# Fitting an antibody to a mite's mitochondrial translocase subunit

How can one binding site accommodate both oily and charged side chains? The target, a mitochondrial import inner membrane translocase subunit from spider mites (Tetranychidae), displays both on its helices. Nonpolar groups benefit from burial, whereas charged groups need partners to replace the water they lose.

Target sequence: MAEQLNQFQKTELMDKLKQEIAMENFKELIRQMSEKCYKKCVSKPGAKLDSSETKCLNFCVDNYMDAWTKISRAYGSRIQRDA

Starting antibody Fv: VH: QVQLQQSGAELAKPGASVNLSCKASGYPILFLYMHWVKQRPGQGLEWIGYIRIFTGRISYNQQFKDKATLTADKSSSTAYMQLSRLTYEDSSVYYCARKYDEVGFFLDPRMVWGTGTTVTVSS VL: DVLMTQIPLSLPVSLGDQASISCRSSQNILDEFGIAYLEWYLQKPGQSPKLLIYKTSNRASGVPDRFSGSGSGTDFTLKISRVEAEDLGVYYCFQDDFYPATFGSGTKLEIK

Structure prediction before any mutation:
Amino acid sequence: MAEQLNQFQKTELMDKLKQEIAMENFKELIRQMSEKCYKKCVSKPGAKLDSSETKCLNFCVDNYMDAWTKISRAYGSRIQRDA
Amino acid sequence: QVQLQQSGAELAKPGASVNLSCKASGYPILFLYMHWVKQRPGQGLEWIGYIRIFTGRISYNQQFKDKATLTADKSSSTAYMQLSRLTYEDSSVYYCARKYDEVGFFLDPRMVWGTGTTVTVSS
Amino acid sequence: DVLMTQIPLSLPVSLGDQASISCRSSQNILDEFGIAYLEWYLQKPGQSPKLLIYKTSNRASGVPDRFSGSGSGTDFTLKISRVEAEDLGVYYCFQDDFYPATFGSGTKLEIK
């Protein structure tokens, strides 16, 4: 009974911490990706993107997300092995 | 709560085409990979492909490359699959399913499945 | 393509039995950091599949602790310590880290 309550409270706290860290990483990812991809793909600021600019942005987003996923996996696997 | 809303059952004749849709609600579209899976009556699961809704990147199972066409509308968070040149072997339940990386957004790699769309091909 | 072979195809059990389902990949599916993105799904009659296990051994949220997964780069096992009626259905292994993504052929867990 008491151990179940402690485990539930511990699990709930860890879930909240994971969500907070993920949200901070998500905000930073969006900021950096948007800035770098916009600079790379859009030469003139305007209200409308043409098809080549859109294709460039999509490719840039895919590459940035792929790199982020790989970095996240590297850190995740290191944490599991050191535990 | 995450939800996938799939379009209704389809009845079609051999040689026709059908369009299936899957709308994701409650998901950030940046991380949204929509998978499509076929299941013939009494049979196992076959992976058709995925589409990344935000960028339109697609991966097909080669066996379905000439059968299925995946598209997406990021403004409505909706993925589409067109099945072309239907035969009786295309009669199946078609599922959409969404998966997100545990380190990418919510740290929970739960794949969420739609309830499926039944396609029946008959004369 | 990575072929996923499940054994057995049918597994008759009595309630309360331990059950063990094997999944073997035709090639090593470890990523460059030593993790296999091998998943187990349960499909009950008339329902869509539900995730039980991800990354070989991690239980999805809400999955009872009587389910456990283990494995290496090519050999994976799902165990159910005490089968309950709600566990009956078809189990699939799945990998999606080596495209095309592939399902195992399925294992039907059914009453003797």

All structures and changes in binding here are computed predictions, not measurements. Antibody residues are marked HC (heavy chain) or LC (light chain), and unmarked residues are the target's. Numbering is sequential along each chain.

## Step 1: serine in place of HC Arg57, isoleucine in place of LC Gly34

HC Arg57 touches Asp62 and forms a salt bridge with Asp66, while LC Gly34 has no stable contact. What happens when both change?

Result: The variant greatly underperforms the starting design in silico, with no reliable binding arrangement. Losing the charge pair is a plausible cause, though replacing a flexible glycine may also matter.

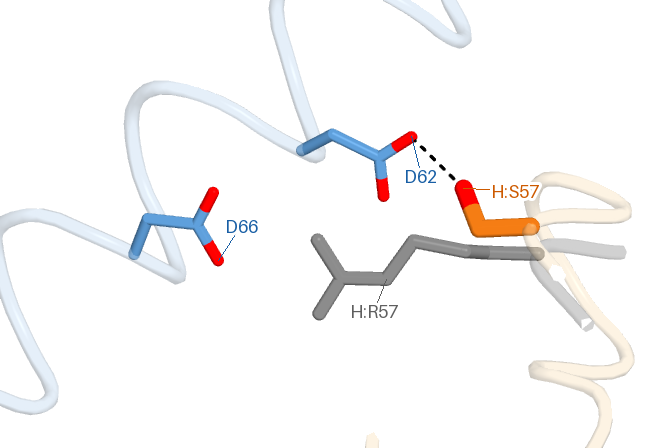
Serine (orange) in place of HC Arg57 (gray), with target Asp62 and Asp66 (blue). Dashes in these pictures mark polar contacts in a single prediction; only those that persist from model to model count as bonds in the text.

## Step 2: leucine in place of HC Ile29, proline in place of HC Gly104, glutamate in place of LC Asp97

Of these, only LC Asp97 steadily engages the target, pairing with Arg73. How do the mutations fare?

Result: They outperform the starting design in silico, and all three enter the running best. HC Pro104 rests against Trp68 and Ser72, LC Glu97 keeps the salt bridge, and HC Phe105 gains Ala22. Proline may stiffen the loop while adding contact surface, but its share is not isolated.

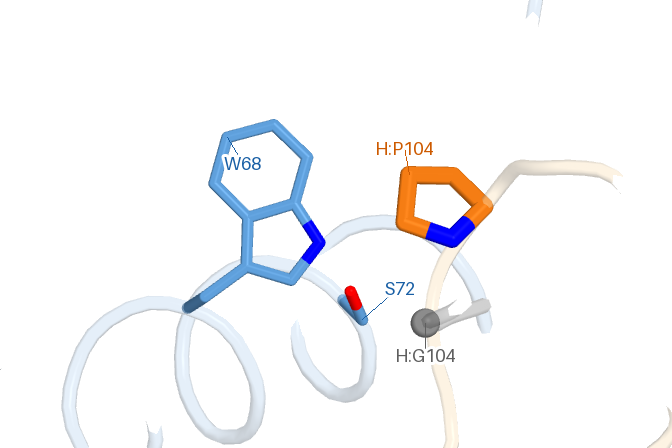
Proline in place of HC Gly104, overlaid near Trp68 and Ser72.

## Step 3: glycine in place of HC Arg57, isoleucine in place of HC Phe106, glutamine in place of LC Asp31

HC Arg57 pairs with Asp66, HC Phe106 touches Phe26, and LC Asp31 pairs with Arg73. What follows from replacing them?

Result: This design underperforms the running best in silico by a wide margin. Both salt bridges vanish, although LC Asp96 picks up Arg73, and HC Ile106 makes no lasting contact. Lost charge pairing and nonpolar packing probably both contribute.

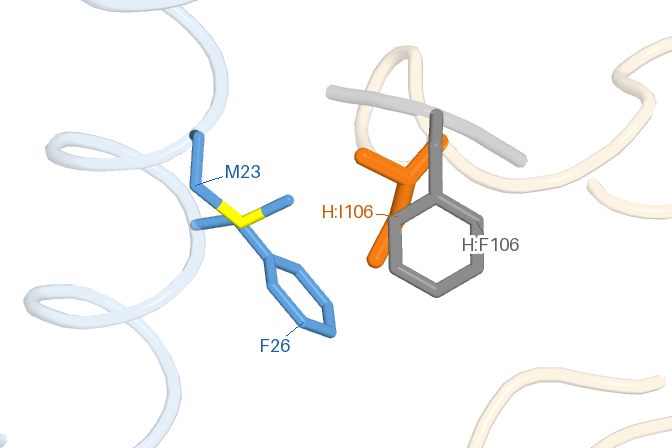
Isoleucine in place of HC Phe106, overlaid near Met23 and Phe26.

## Step 4: tyrosine in place of LC Phe33, tryptophan in place of LC Tyr37

LC Phe33 lies against Lys70, Arg73 and Ala74, and LC Tyr37 against Arg73. What do larger aromatics do here?

Result: They underperform heavily in silico. Both still touch Arg73, with LC Tyr33 trading Lys70 for Ser77. HC Arg52 loses its bridge to Asp66 and HC Phe31 loses Trp68, suggesting that the added bulk shifts the wider interface.

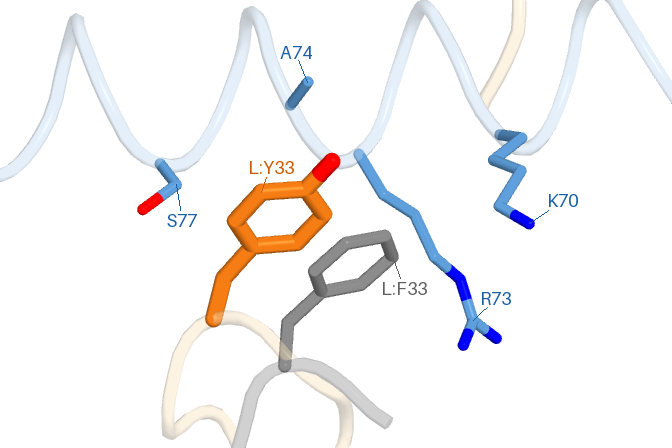
Tyrosine in place of LC Phe33, with Lys70, Arg73, Ala74 and Ser77.

## Step 5: phenylalanine in place of HC Leu30, leucine in place of HC Phe54, histidine in place of HC Thr55

HC Leu30 nestles among Phe26, Ile30, Met33 and Met65. HC Phe54 covers Val61, and HC Thr55 hydrogen-bonds to Asn58 and Asp62. What does reshaping all three do?

Result: The variant greatly underperforms in silico and cannot be placed with confidence. Histidine may disrupt threonine's hydrogen bonds, though any of the mutations could be responsible.

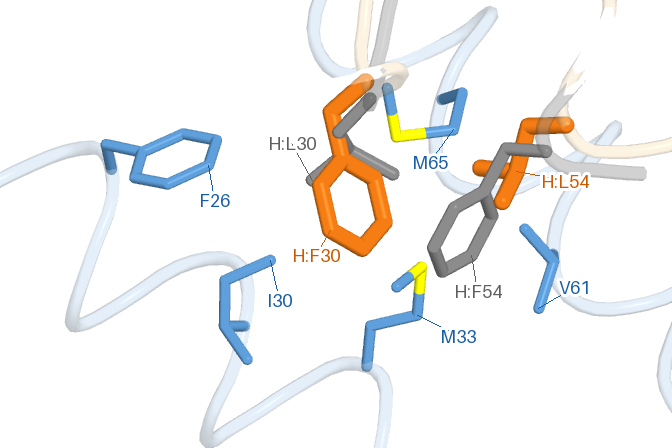
Phenylalanine in place of HC Leu30 and leucine in place of HC Phe54, with Ile30, Met33, Val61 and Met65.

## Step 6: lysine in place of HC Arg52, asparagine in place of HC Arg57, isoleucine in place of HC Val103

HC Arg52 bridges to Asp62 and Asp66, HC Arg57 also pairs with Asp66, and HC Val103 grazes Ser72. How do their replacements compare?

Result: They underperform severely in silico, yielding no dependable complex. Lysine keeps one positive charge, but probably cannot reproduce the hydrogen bonding of two arginines.

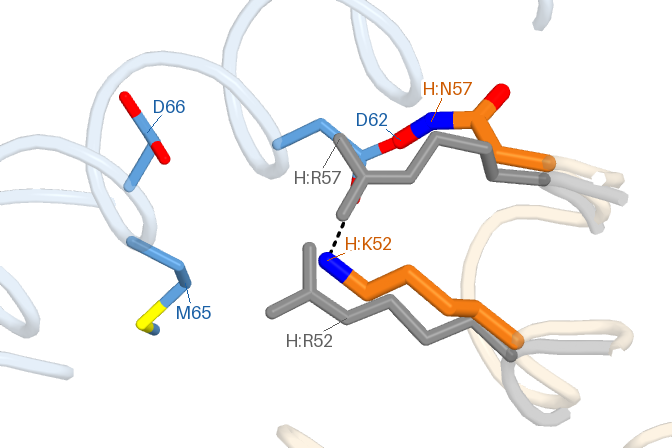
Lysine in place of HC Arg52 and asparagine in place of HC Arg57, with Asp62, Met65 and Asp66.

## Step 7: tyrosine in place of HC Arg52, methionine in place of LC Phe33

HC Arg52 meets both aspartates and Met65, while LC Phe33 covers Lys70, Arg73 and Ala74. What comes of changing both regions?

Result: The pair underperforms by a large margin in silico, and its placement is uncertain. Neutral tyrosine cannot form salt bridges, a likely cost, and losing the LC ring may add to it.

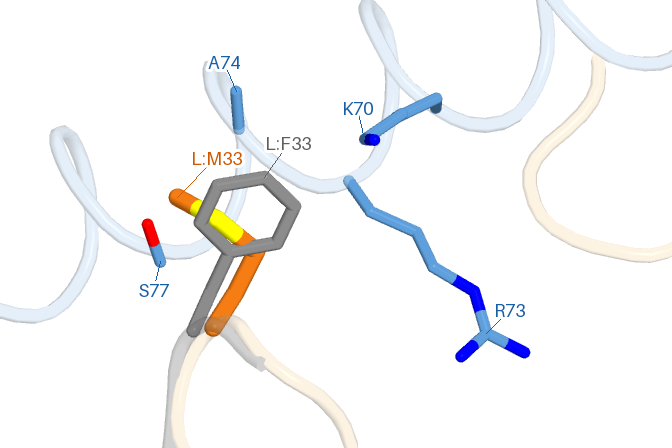
Methionine in place of LC Phe33, laid onto the earlier pose beside Lys70, Arg73 and Ala74.

## Step 8: arginine in place of HC Leu30, tyrosine in place of LC Glu32

HC Leu30 occupies the nonpolar patch around Met33, and LC Glu32 pairs with Lys70. What if one position gains a charge and the other loses one?

Result: In silico, the design underperforms sharply, with no credible docking. Burying arginine among oily residues is probably costly, as may be removing Lys70's partner.

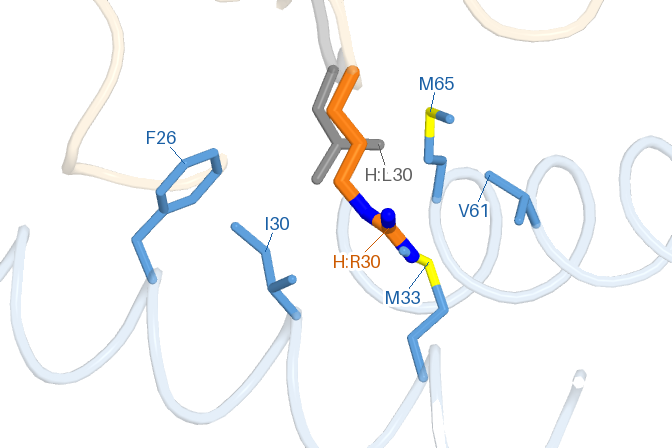
Arginine in place of HC Leu30, laid onto the earlier pose beside Ile30, Met33 and Met65.

## Step 9: histidine in place of HC Glu102, glutamate in place of HC Phe105, tyrosine in place of LC Phe33

HC Glu102 skims Thr69, Ser72 and Arg73. HC Phe105 contacts Ala22, Phe26 and Trp68, and LC Phe33 sits by Lys70 and Arg73. What is the net effect?

Result: The variant underperforms in silico. HC His102 gains hydrogen bonds to Trp68 and Thr69, but HC Glu105 disengages, and both LC Tyr33 and the LC Glu32 salt bridge let go of Lys70. A carboxylate likely suits phenylalanine's nonpolar surroundings poorly.

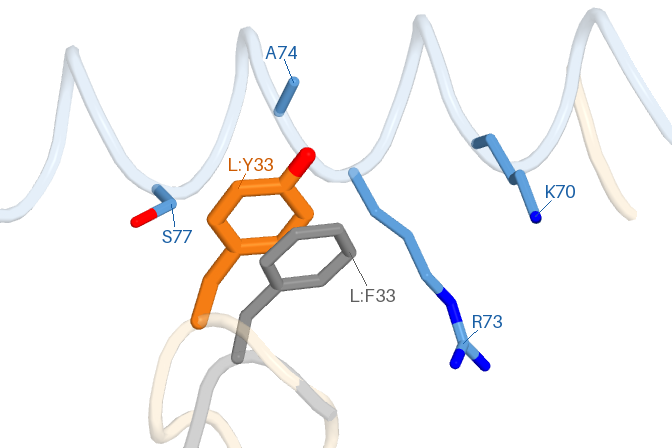
Tyrosine in place of LC Phe33, near Lys70, Arg73, Ala74 and Ser77.

## Step 10: tyrosine in place of HC Leu30, tryptophan in place of LC Glu32

How do aromatics compare with HC Leu30 in the Met33 patch and LC Glu32 opposite Lys70?

Result: They greatly underperform in silico, and no trustworthy arrangement emerges. Tyrosine may bury an unpartnered hydroxyl, while tryptophan cannot balance lysine's charge.

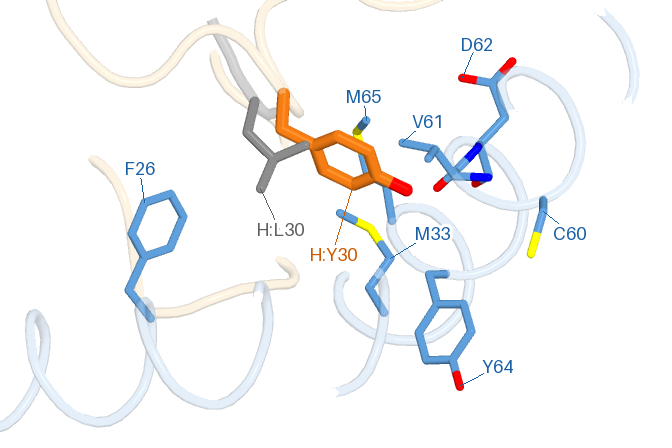
Tyrosine in place of HC Leu30, laid onto the earlier pose beside Phe26, Met33, Val61 and Met65.

## Step 11: valine in place of HC Phe31, alanine in place of HC Asp101

HC Phe31 touches Phe26, Leu29, Met65 and Trp68, and HC Asp101 hydrogen-bonds to Thr69. What do smaller side chains do?

Result: They outperform the running best in silico, and both are carried forward. HC Val31 keeps Phe26 and Met65, while HC Ala101 only brushes the target. HC Glu102 now hydrogen-bonds to Thr69 and Ser72, and HC Pro104 reaches Leu29, although HC Arg52 loses Asp66 and Met65. Together, the mutations may give the third HC loop room to settle.

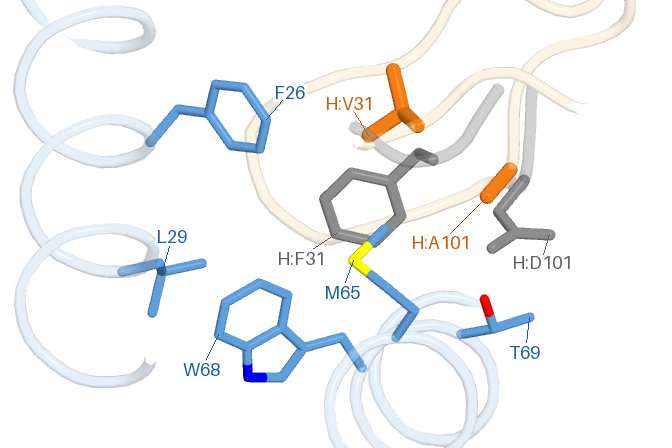
Valine in place of HC Phe31 and alanine in place of HC Asp101, with Phe26, Met65, Trp68 and Thr69.

## Step 12: histidine in place of HC Arg57, phenylalanine in place of HC Pro104

HC Arg57 now pairs with Asp62 and Asp66, and HC Pro104 meets Leu29, Trp68 and Ser72. How do aromatic rings fare instead?

Result: They underperform the new running best in silico. HC His57 touches Asp62 without a salt bridge, and HC Phe104 merely grazes Ser72. Both weaker charge pairing and an altered loop shape could explain this.

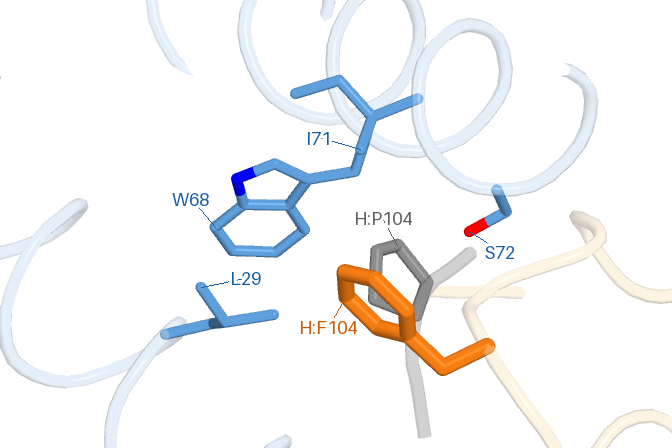
Phenylalanine in place of HC Pro104, with Leu29, Trp68, Ile71 and Ser72.

## Step 13: isoleucine in place of HC Val31, tyrosine in place of both HC Glu102 and HC Phe106

HC Val31 and HC Phe106 share Phe26, while HC Glu102 hydrogen-bonds to Thr69 and Ser72. What does enlarging them do?

Result: This combination underperforms in silico. HC Ile31 keeps valine's contacts, HC Tyr106 moves to Met23, and HC Tyr102 lies against Ser72 and Arg73 without the hydrogen bonds. Those losses may outweigh a regained bridge between LC Glu32 and Lys70.

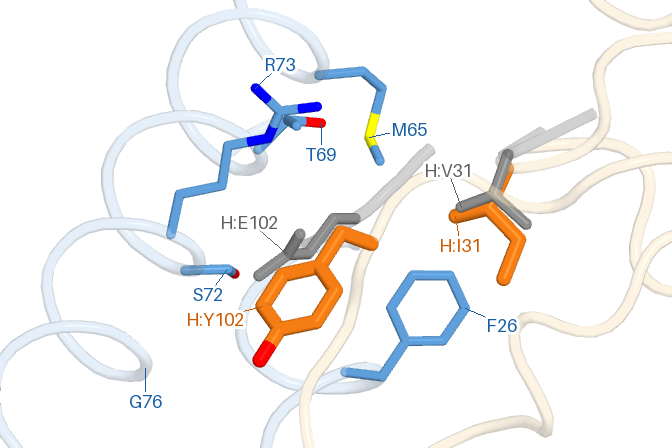
Tyrosine in place of HC Glu102 and isoleucine in place of HC Val31, with Phe26, Met65, Thr69 and Ser72.

## Step 14: methionine in place of both HC Val31 and HC Pro104, threonine in place of LC Lys55

HC Val31 contacts Phe26 and Met65, HC Pro104 contacts Leu29, Trp68 and Ser72, and LC Lys55 just reaches Gln80. How does the variant compare?

Result: It underperforms in silico. HC Met31 keeps the same partners, HC Met104 shifts to Ile71, Ser72 and Tyr75, and LC Thr55 has no stable contact. Proline's rigidity and fit against Trp68 may be missed.

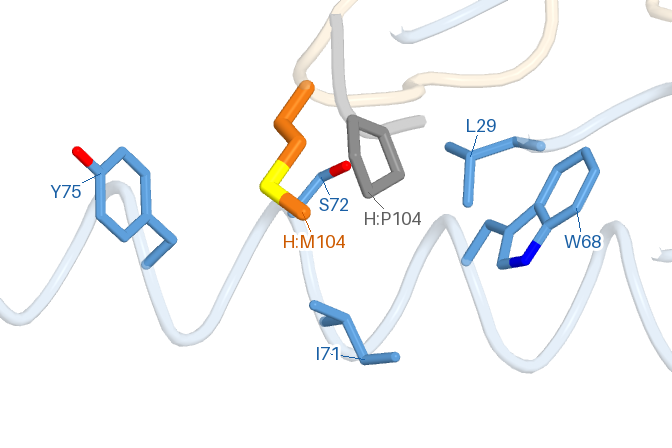
Methionine in place of HC Pro104, with Leu29, Trp68, Ile71, Ser72 and Tyr75.

## Step 15: phenylalanine in place of both HC Leu30 and HC Val31, aspartate in place of LC Glu97

The two HC residues cover Phe26, Ile30, Met33 and Met65, and LC Glu97 pairs with Arg73. What do two rings and a shorter acid bring?

Result: The design underperforms in silico. HC Phe30 adds Val61 and Trp68, and the other two keep their partners. However, HC Pro104 loses Ser72 and HC Phe106 loses Phe26, so the rings may crowd the third HC loop.

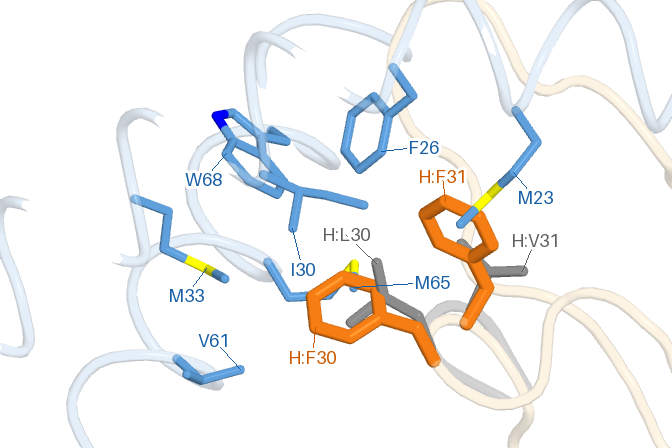
Phenylalanine in place of HC Leu30 and HC Val31, overlaid near Phe26, Met33, Met65 and Trp68.

## Step 16: histidine in place of both HC Arg52 and HC Glu102, glutamate in place of LC Tyr37

HC Arg52 pairs with Asp62, HC Glu102 bonds to Thr69 and Ser72, and LC Tyr37 leans on Arg73. What does redistributing charge do?

Result: The variant underperforms drastically in silico, with no reliable structure to explain why. As in the other steps that replace HC Arg52, weaker pairing with Asp62 is one possibility.

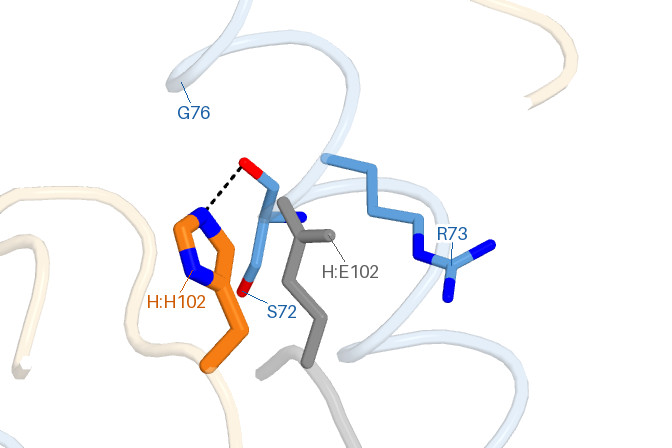
Histidine in place of HC Glu102, with Ser72, Arg73 and Gly76.

## Step 17: methionine in place of HC Leu30, tryptophan in place of HC Phe105

HC Leu30 touches Ile30, Met33 and Met65, while HC Phe105 touches Ala22, Asn25, Phe26 and Leu29. How do other nonpolar residues fare?

Result: They roughly match the running best in silico and are not adopted. HC Met30 keeps leucine's partners, and HC Trp105 drops only Leu29. Preserving the chemical character probably explains the tolerance.

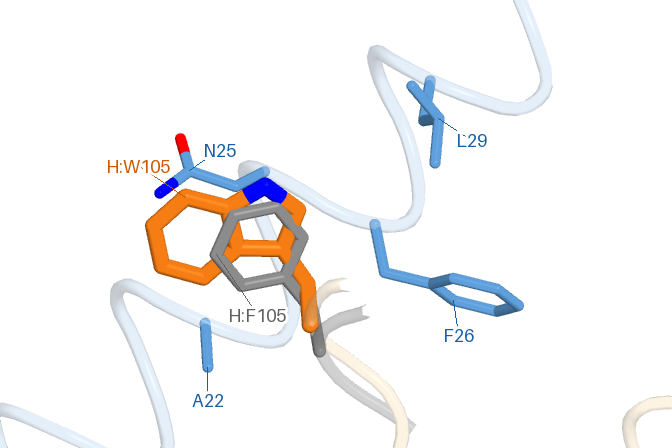
Tryptophan in place of HC Phe105, with Ala22, Asn25, Phe26 and Leu29.

## What does this target want from a binder?

The overall best design combines steps 2 and 11, carrying HC Leu29, HC Val31, HC Ala101, HC Pro104 and LC Glu97. It far outperforms the starting design in silico, with moderate confidence in its predicted interface.

Final sequence: VH: QVQLQQSGAELAKPGASVNLSCKASGYPLLVLYMHWVKQRPGQGLEWIGYIRIFTGRISYNQQFKDKATLTADKSSSTAYMQLSRLTYEDSSVYYCARKYAEVPFFLDPRMVWGTGTTVTVSS VL: DVLMTQIPLSLPVSLGDQASISCRSSQNILDEFGIAYLEWYLQKPGQSPKLLIYKTSNRASGVPDRFSGSGSGTDFTLKISRVEAEDLGVYYCFQDEFYPATFGSGTKLEIK

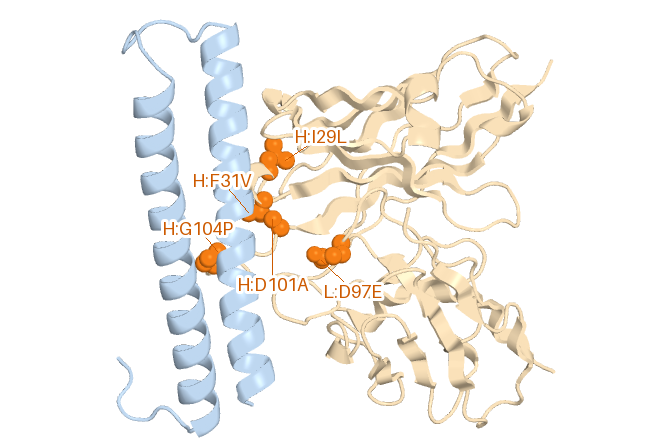
The final complex, with the target pale blue, the antibody pale orange and the mutated side chains as orange spheres.

Every step combines mutations, so preferences at single positions are inferences. On the nonpolar patch around Phe26, Met33, Met65 and Trp68, the predictions favor leucine or methionine at HC 30, compact valine at HC 31, proline at HC 104 and aromatic rings at HC 105 and HC 106. They also favor alanine at HC 101, beside HC Glu102 and its hydrogen bonds to Thr69 and Ser72.

For the charged residues, the predictions favor opposite charges supported by close packing. HC Arg52 and HC Arg57 face Asp62 and Asp66, with HC Phe54 and HC Thr55 alongside. LC Asp31 and LC Glu97 pair with Arg73, flanked by LC Phe33 and LC Tyr37.

The predictions disfavor replacing either arginine, putting charge at HC 30 or HC 105, putting a ring at HC 30, and enlarging the LC aromatics. Extra bulk seems to offer little when it costs neighboring residues their contacts.